Mutating a minibinder against a DUF523 domain-containing protein

A tyrosine at the end of a helix is the landmark of this site, offering a broad aromatic ring and a hydroxyl beside a patch of leucine and valine. It belongs to our target, a DUF523 domain-containing protein from Bacillota, and facing it is a helical minibinder of 70 residues. All structures and binding effects here are computed, and none has been measured.

Target sequence: MFLVSSCLCGNKCRYDGSIVDPKSHPTVWDLIQKGQVVPVCPEVLGGLPVPRSPAEISGGTGSSVLEGKARVVNRAGQEVTENYCMGSKRGLVIGLQTGCNAAILKSRSPACGLGLIYDGTFSGNTIEGDGVFAALLKTYGFKVFSEENFGLTNKYGAEGGI

Starting binder: NEEDEYFAALAILFLIGPYSPKELKKMSLKEAKKKLKELSKEQKELAKKFLKEPRAKEMAKNFYKNYIKQ

Modelled complex:
Amino acid sequence: MFLVSSCLCGNKCRYDGSIVDPKSHPTVWDLIQKGQVVPVCPEVLGGLPVPRSPAEISGGTGSSVLEGKARVVNRAGQEVTENYCMGSKRGLVIGLQTGCNAAILKSRSPACGLGLIYDGTFSGNTIEGDGVFAALLKTYGFKVFSEENFGLTNKYGAEGGI
Amino acid sequence: NEEDEYFAALAILFLIGPYSPKELKKMSLKEAKKKLKELSKEQKELAKKFLKEPRAKEMAKNFYKNYIKQ
């Protein structure tokens, strides 16, 4: 069983309300067809609406947010740190309840980004680091993949992203 | 042993309780156990599932190293 970013499953949960065709990620699509996916959206689980103002981590990485040393701020200037932390914890609890030990997460998101995240300036610039949910899952021993590297590393675990 | 219990208690309280890492750093094992007893029925069921996870000791140790040990 895999935790998968809900937007990769074709659900309407992205910040702009857009829908991604799950067939565009053939390895994720195969898992969906086999009934091996548990879809989660940390932003929605944390109480954020769809659509919503896009957000970035300000002052560090997802680990920094979990430590209380950084914040998640949206483009409108609103702090949404607690929404991301609560939603990430809820997503991990769902993973434990459903027997998941691996996750496939949407790249570059402030929650789900793996190895690269936006730097909080809303300028397209990235830094090395994980989103809030990705960092939490790694701490709690999940194998974590992105939609960009899942097929490359699924035989050898979660070593591809960073 | 008591170290494993302490690590597990803090990891559980972080995941399902209302506590920050700063608050957890200040808790003794006795205080952490008391806070675990104050969890709701639903939260206690989640705590039991955490403890049954084969990786629970490793998960708790990783949490302690990353967020409690300074």

That tyrosine is target Tyr140. In the starting model, binder Leu15, Phe50, Met59 and Phe63 gather around it, and binder Ala11 hydrogen-bonds to it through the backbone. Farther out, binder Phe14 meets target Lys89, Leu46 meets target Val93 and Gln97, Arg55 reaches the backbone of target Gly141, and Tyr67 lies against target Leu66, Glu67 and Thr139. Each mutant is made from, and compared with, the working design, meaning the best so far.

The Phe14His/Lys34Ser/Asn62Val mutant is predicted to perform on a par with the working design, and is not kept. His14, in the binder's first helix, preserves the contacts with target Lys89 and also touches and hydrogen-bonds to target Tyr140. Val62 rests on target Thr139, which the asparagine only grazes, while position 34 has no steady contact either way. The added contacts bring no clear net gain.

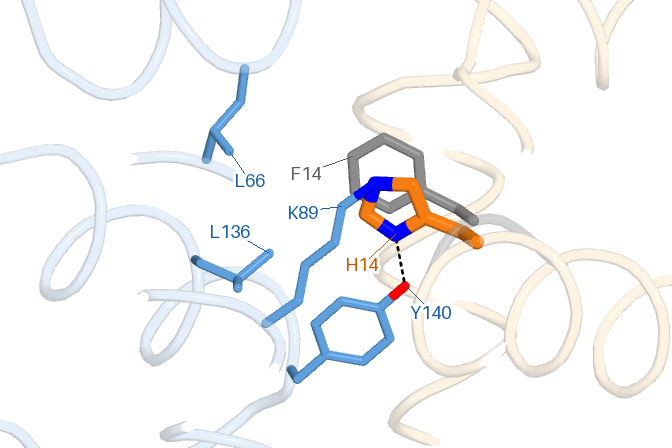
Phe14His is shown with target Leu66, Lys89, Leu136 and Tyr140, with the old side chain gray, the new one orange and the target residues blue. Only one of the repeated predictions is pictured each time, with dashes for its possible hydrogen bonds; some don't hold up in repeat predictions, and the text doesn't count them.

With Arg55Lys/Phe63Leu, the binder is expected to hold the target less tightly. Both positions lie in the fifth helix, and the mutant has no reliable placement. Lysine may be a poor substitute for arginine's flat guanidinium at the backbone of target Gly141, and leucine may cover target Tyr140 less well than a ring, but the effects cannot be separated.

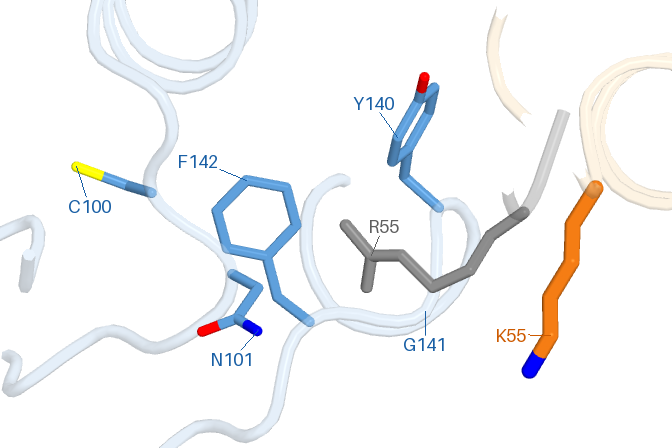
Arg55Lys is shown beside target Cys100, Asn101 and Gly141.

In silico, Phe63Tyr should lower affinity sharply. The only addition is a hydroxyl on a ring that lies against target Tyr140, yet the complex no longer has a dependable geometry. Presumably the tip of the ring has no room for it, or no partner to repay the cost of burying a polar group.

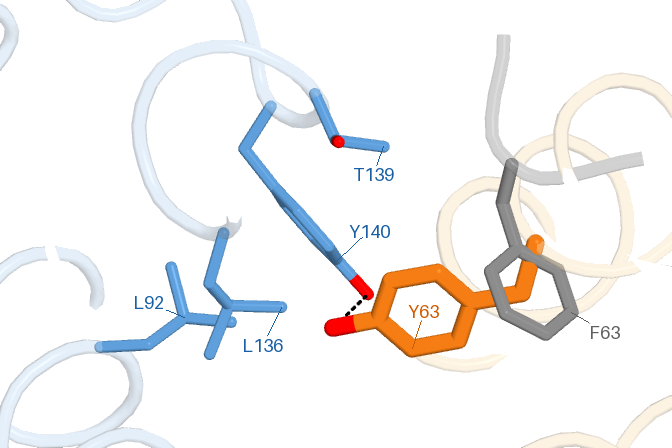
Phe63Tyr is shown among target Leu92, Leu136, Thr139 and Tyr140.

Against the target, the Phe14Tyr/Leu29Met/Arg55Phe form is computed to do worse than the working design. It adds a hydroxyl to the ring beside target Lys89, alters a third-helix residue with no steady contact, and removes the hydrogen-bond donor to target Gly141. Its binding mode is uncertain, and this mutant cannot say which change is responsible.

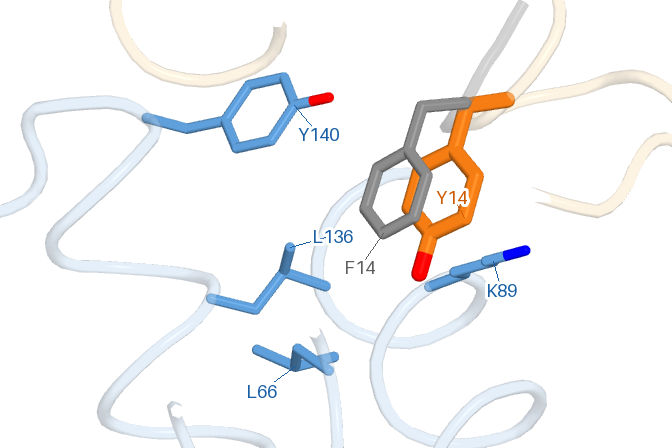
Phe14Tyr is shown with target Leu66, Lys89, Leu136 and Tyr140.

With Arg55Phe alone, modelled binding is also weaker, again without a trustworthy pose. This mutation is therefore enough to do harm, though that does not clear its earlier companions. An exposed backbone carbonyl in a target loop suits a hydrogen-bond donor, and a phenyl ring probably fails because it offers none.

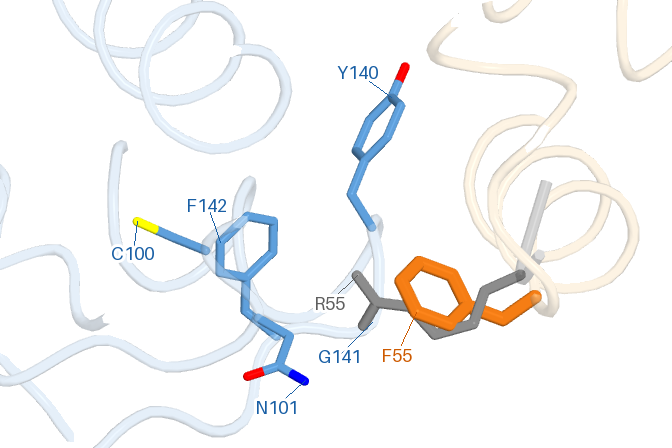
Arg55Phe is shown near target Cys100, Asn101 and Gly141.

Phe63Ile should, by calculation, reduce affinity. Isoleucine is still hydrophobic, but it is shorter, branches close to the backbone and has no flat face to present to target Tyr140. The new contacts cannot be read reliably. Together with the tyrosine result, this suggests that binder position 63 depends on shape as well as hydrophobicity.

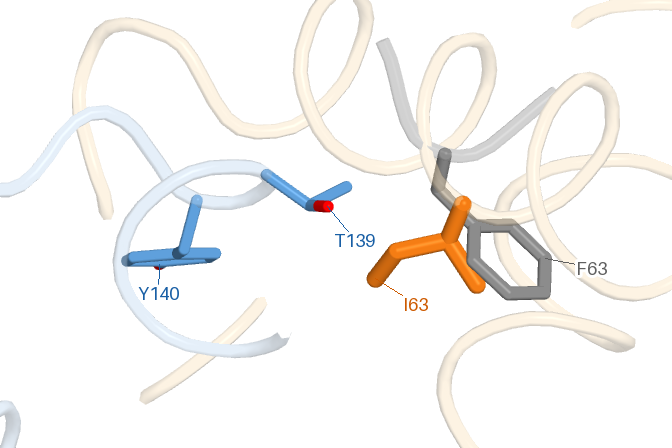
Phe63Ile is shown next to target Thr139 and Tyr140.

The Leu15Ser/Arg55Gln/Phe63Val mutant falls below the working design in predicted binding. Leu15, in the first helix, normally spans target Lys89, Leu92, Val93 and Tyr140, a largely nonpolar surface that a small polar serine would cover poorly. But no convincing pose emerges, and the other two mutations hit positions already seen to be sensitive, so the serine's share is unknown.

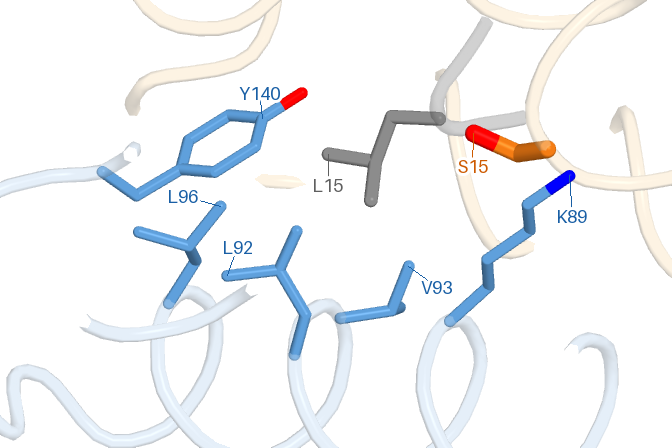
Leu15Ser is shown with target Lys89, Leu92, Val93, Leu96 and Tyr140.

With Arg55Gln/Asn62Asp, the binder is predicted to bind less tightly, and its position becomes uncertain. Glutamine can donate a hydrogen bond but lacks arginine's reach and charge. Aspartate brings a negative charge near target Thr139, at the carboxyl end of a helix, where acids are generally unwelcome. Either could contribute.

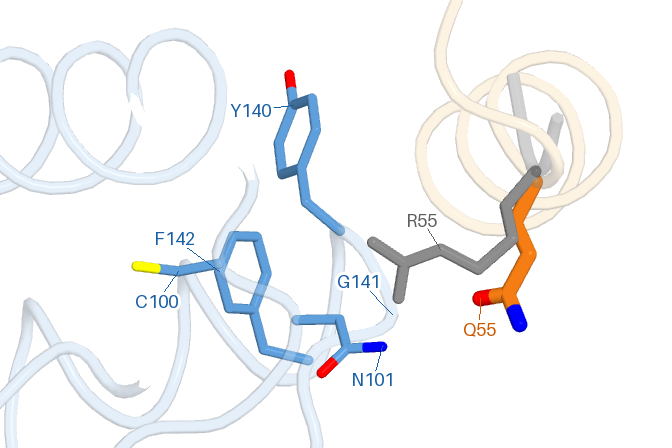
Arg55Gln, laid onto the earlier design's pose, is shown with target Cys100, Asn101 and Gly141.

In the calculations, Leu15Phe/Arg55Ile lowers affinity. The larger ring may crowd the leucine's seat by target Leu92 and Val93, while isoleucine cannot replace arginine's hydrogen bond to target Gly141. With no settled pose and binder Arg55 also gone, we cannot conclude that position 15 rejects an aromatic.

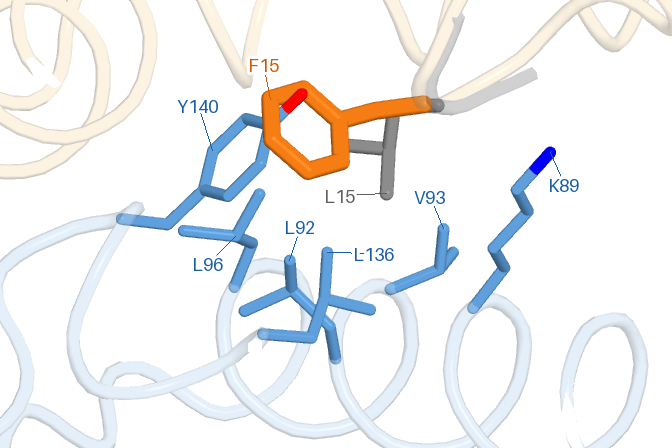
Leu15Phe, superimposed on the earlier design's pose, is shown with target Lys89, Leu92, Val93 and Tyr140.

Against the target, the Ala11Trp form is expected to fare worse than the working design. This first-helix alanine sits close enough to target Tyr140 to bond to it through the main chain. A bulky indole probably prevents so close an approach, although the mutant is too poorly placed to show a particular clash. The starting sequence remains the working design.

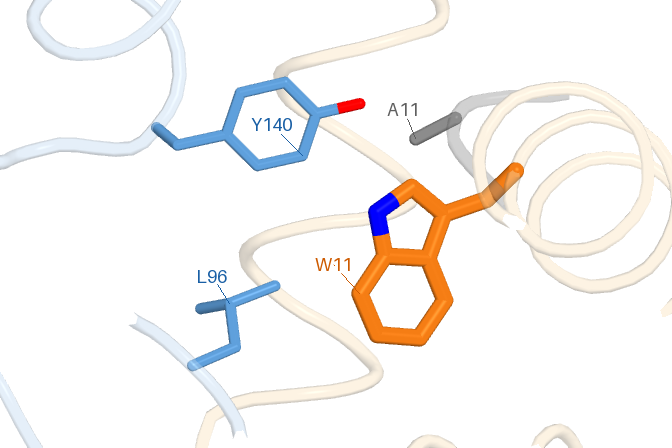
Ala11Trp is shown beside target Leu96 and Tyr140.

With Tyr67Leu, the binder is predicted to bind far more tightly, and this becomes the working design. Near the end of the fifth helix, leucine touches the same target residues as the tyrosine: Leu66, Glu67 and Thr139. The differences appear elsewhere. Binder Phe14 now reaches target Tyr140 while binder Leu15 loses it, and binder Phe50 and Met59 both gain target Leu96. My reading is that a smaller aliphatic side chain at this edge lets the whole binder settle better onto the hydrophobic patch.

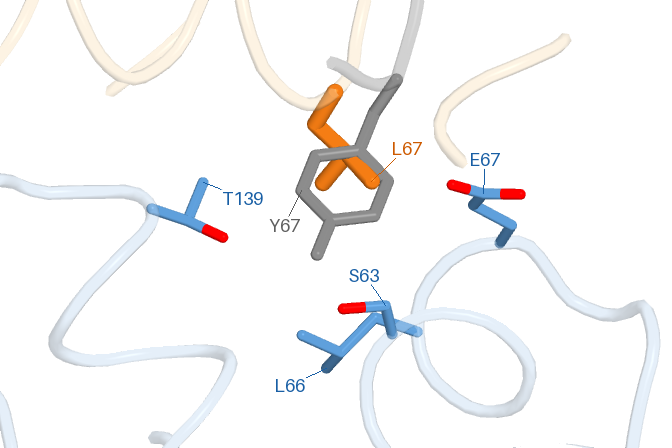
Tyr67Leu is shown with target Ser63, Leu66, Glu67 and Thr139.

In silico, Leu39Phe/Asn66Lys should raise affinity, and both mutations are carried forward. Binder Lys66 keeps the asparagine's contact with target Thr139 and adds a hydrogen bond to the backbone of target Lys138, a natural role for a long cationic side chain at a helix's carboxyl end. Binder Leu15 regains target Tyr140, and binder Lys49 takes over from Leu46 against target Gln97. Loop position 39 has no steady contact before or after, so the lysine is the likelier cause, though it is not tested alone.

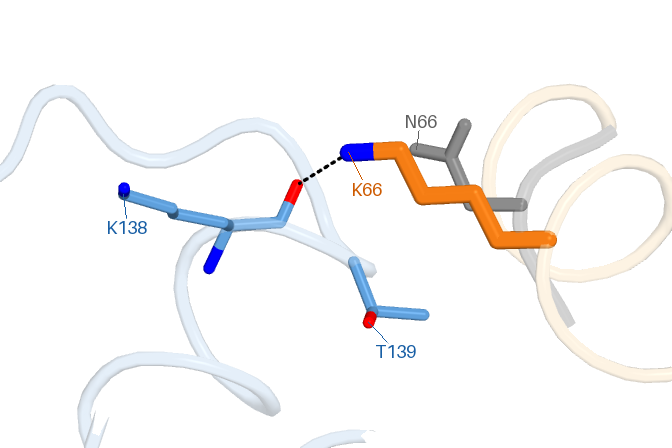
Asn66Lys is shown beside target Lys138 and Thr139.

The Glu53Leu/Lys61Arg mutant performs worse in the model than the working design. A leucine in the binder loop near target Leu96 looks sensible, but it only brushes that residue, as the glutamate does, and position 61 stays out of steady contact. Meanwhile the main-chain hydrogen bond between binder Phe63 and target Thr139 is lost, and target Gln97 passes from binder Lys49 back to Leu46. The cost may come from a small shift in seating.

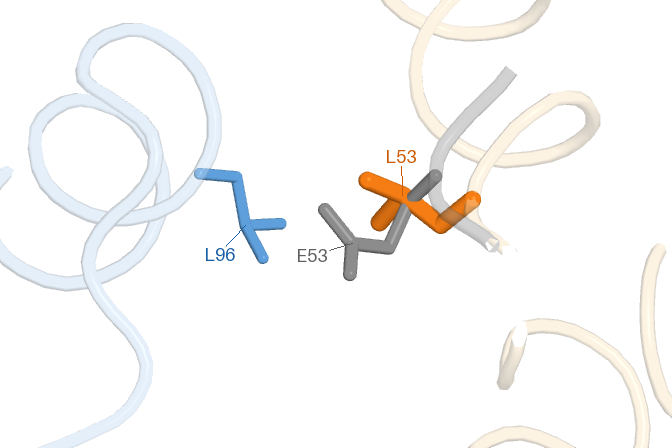
Glu53Leu is shown next to target Leu96.

With Leu51Arg/Ala60Gly/Lys65Glu, computed binding is tighter, and all three join the working design. None of these fourth- and fifth-helix positions steadily touches the target in either form. Elsewhere, binder Ala11 closes onto target Tyr140, and binder Glu53 engages target Leu96 as binder Phe50 leaves it. The effect seems indirect, and the contacts do not reveal which mutation produces it.

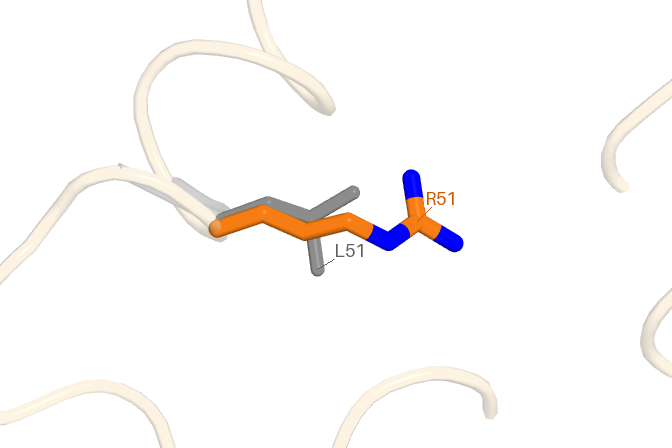
Leu51Arg is shown with no target residue close enough to be drawn.

Lys49Glu/Arg55Phe should cause a large drop in predicted affinity. In the working design, binder Lys49 leans on target Gln97, while binder Arg55 now hydrogen-bonds to the backbone of target Cys100 and lies along target Asn101. The mutant finds no dependable pose. Losing the arginine plausibly hurts as it does in the starting design, and the charge reversal at position 49 may add to the damage.

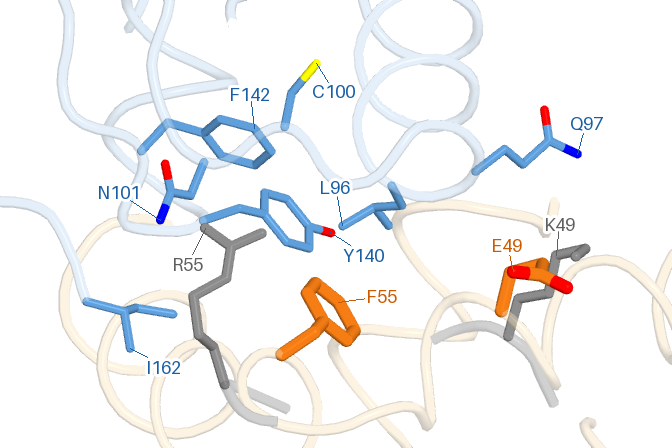
Arg55Phe and Lys49Glu, laid onto the earlier design's pose, are shown with target Leu96, Gln97, Cys100 and Asn101.

Against the target, the Gly17Glu/Phe50Trp/Glu53Lys form is predicted to perform far worse than the working design. It replaces a flexible loop glycine that skims target Lys89, enlarges the ring against target Tyr140, and reverses the charge beside target Leu96. Crowding around the tyrosine is one plausible explanation, but without a reliable structure any of the three could be responsible.

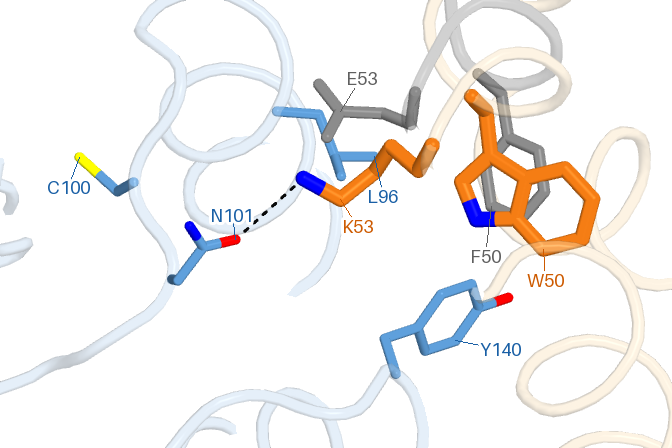
Glu53Lys and Phe50Trp are shown with target Leu96, Cys100, Asn101 and Tyr140.

The best design overall is thus Leu39Phe/Leu51Arg/Ala60Gly/Lys65Glu/Asn66Lys/Tyr67Leu. It is predicted to bind far better than the start, and its interface is modelled with confidence.

Final binder: NEEDEYFAALAILFLIGPYSPKELKKMSLKEAKKKLKEFSKEQKELAKKFRKEPRAKEMGKNFYEKLIKQ

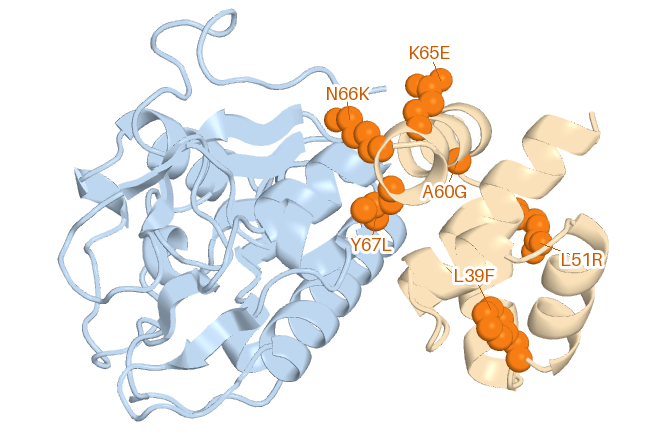
The whole final complex is shown with the target pale blue, the binder pale orange and the side chains that differ from the start as orange spheres.

What the predictions favor is a close-fitting nonpolar collar around target Tyr140, extending onto target Leu92, Val93 and Leu96. The binder supplies it with a small Ala11, aliphatic Leu15, flexible Met59, and phenylalanines at 14, 50 and 63. The evidence is firmest at 11 and 63, where single mutations hurt. Histidine appears tolerable at 14, and Met59 is never varied.

At the rim, the predictions favor hydrogen-bond donors facing the target's backbone, above all binder Arg55, since every mutant lacking it does worse. Binder Asn62 and Lys66 suit the helix end at target Lys138 and Thr139, although in the final model the asparagine makes the hydrogen bonds and the lysine simply rests on the threonine. At binder position 67, leucine is strongly preferred to tyrosine. The things to avoid in the binder are great bulk at 11, a hydroxyl or a beta-branched side chain at 63, and giving up the arginine at 55.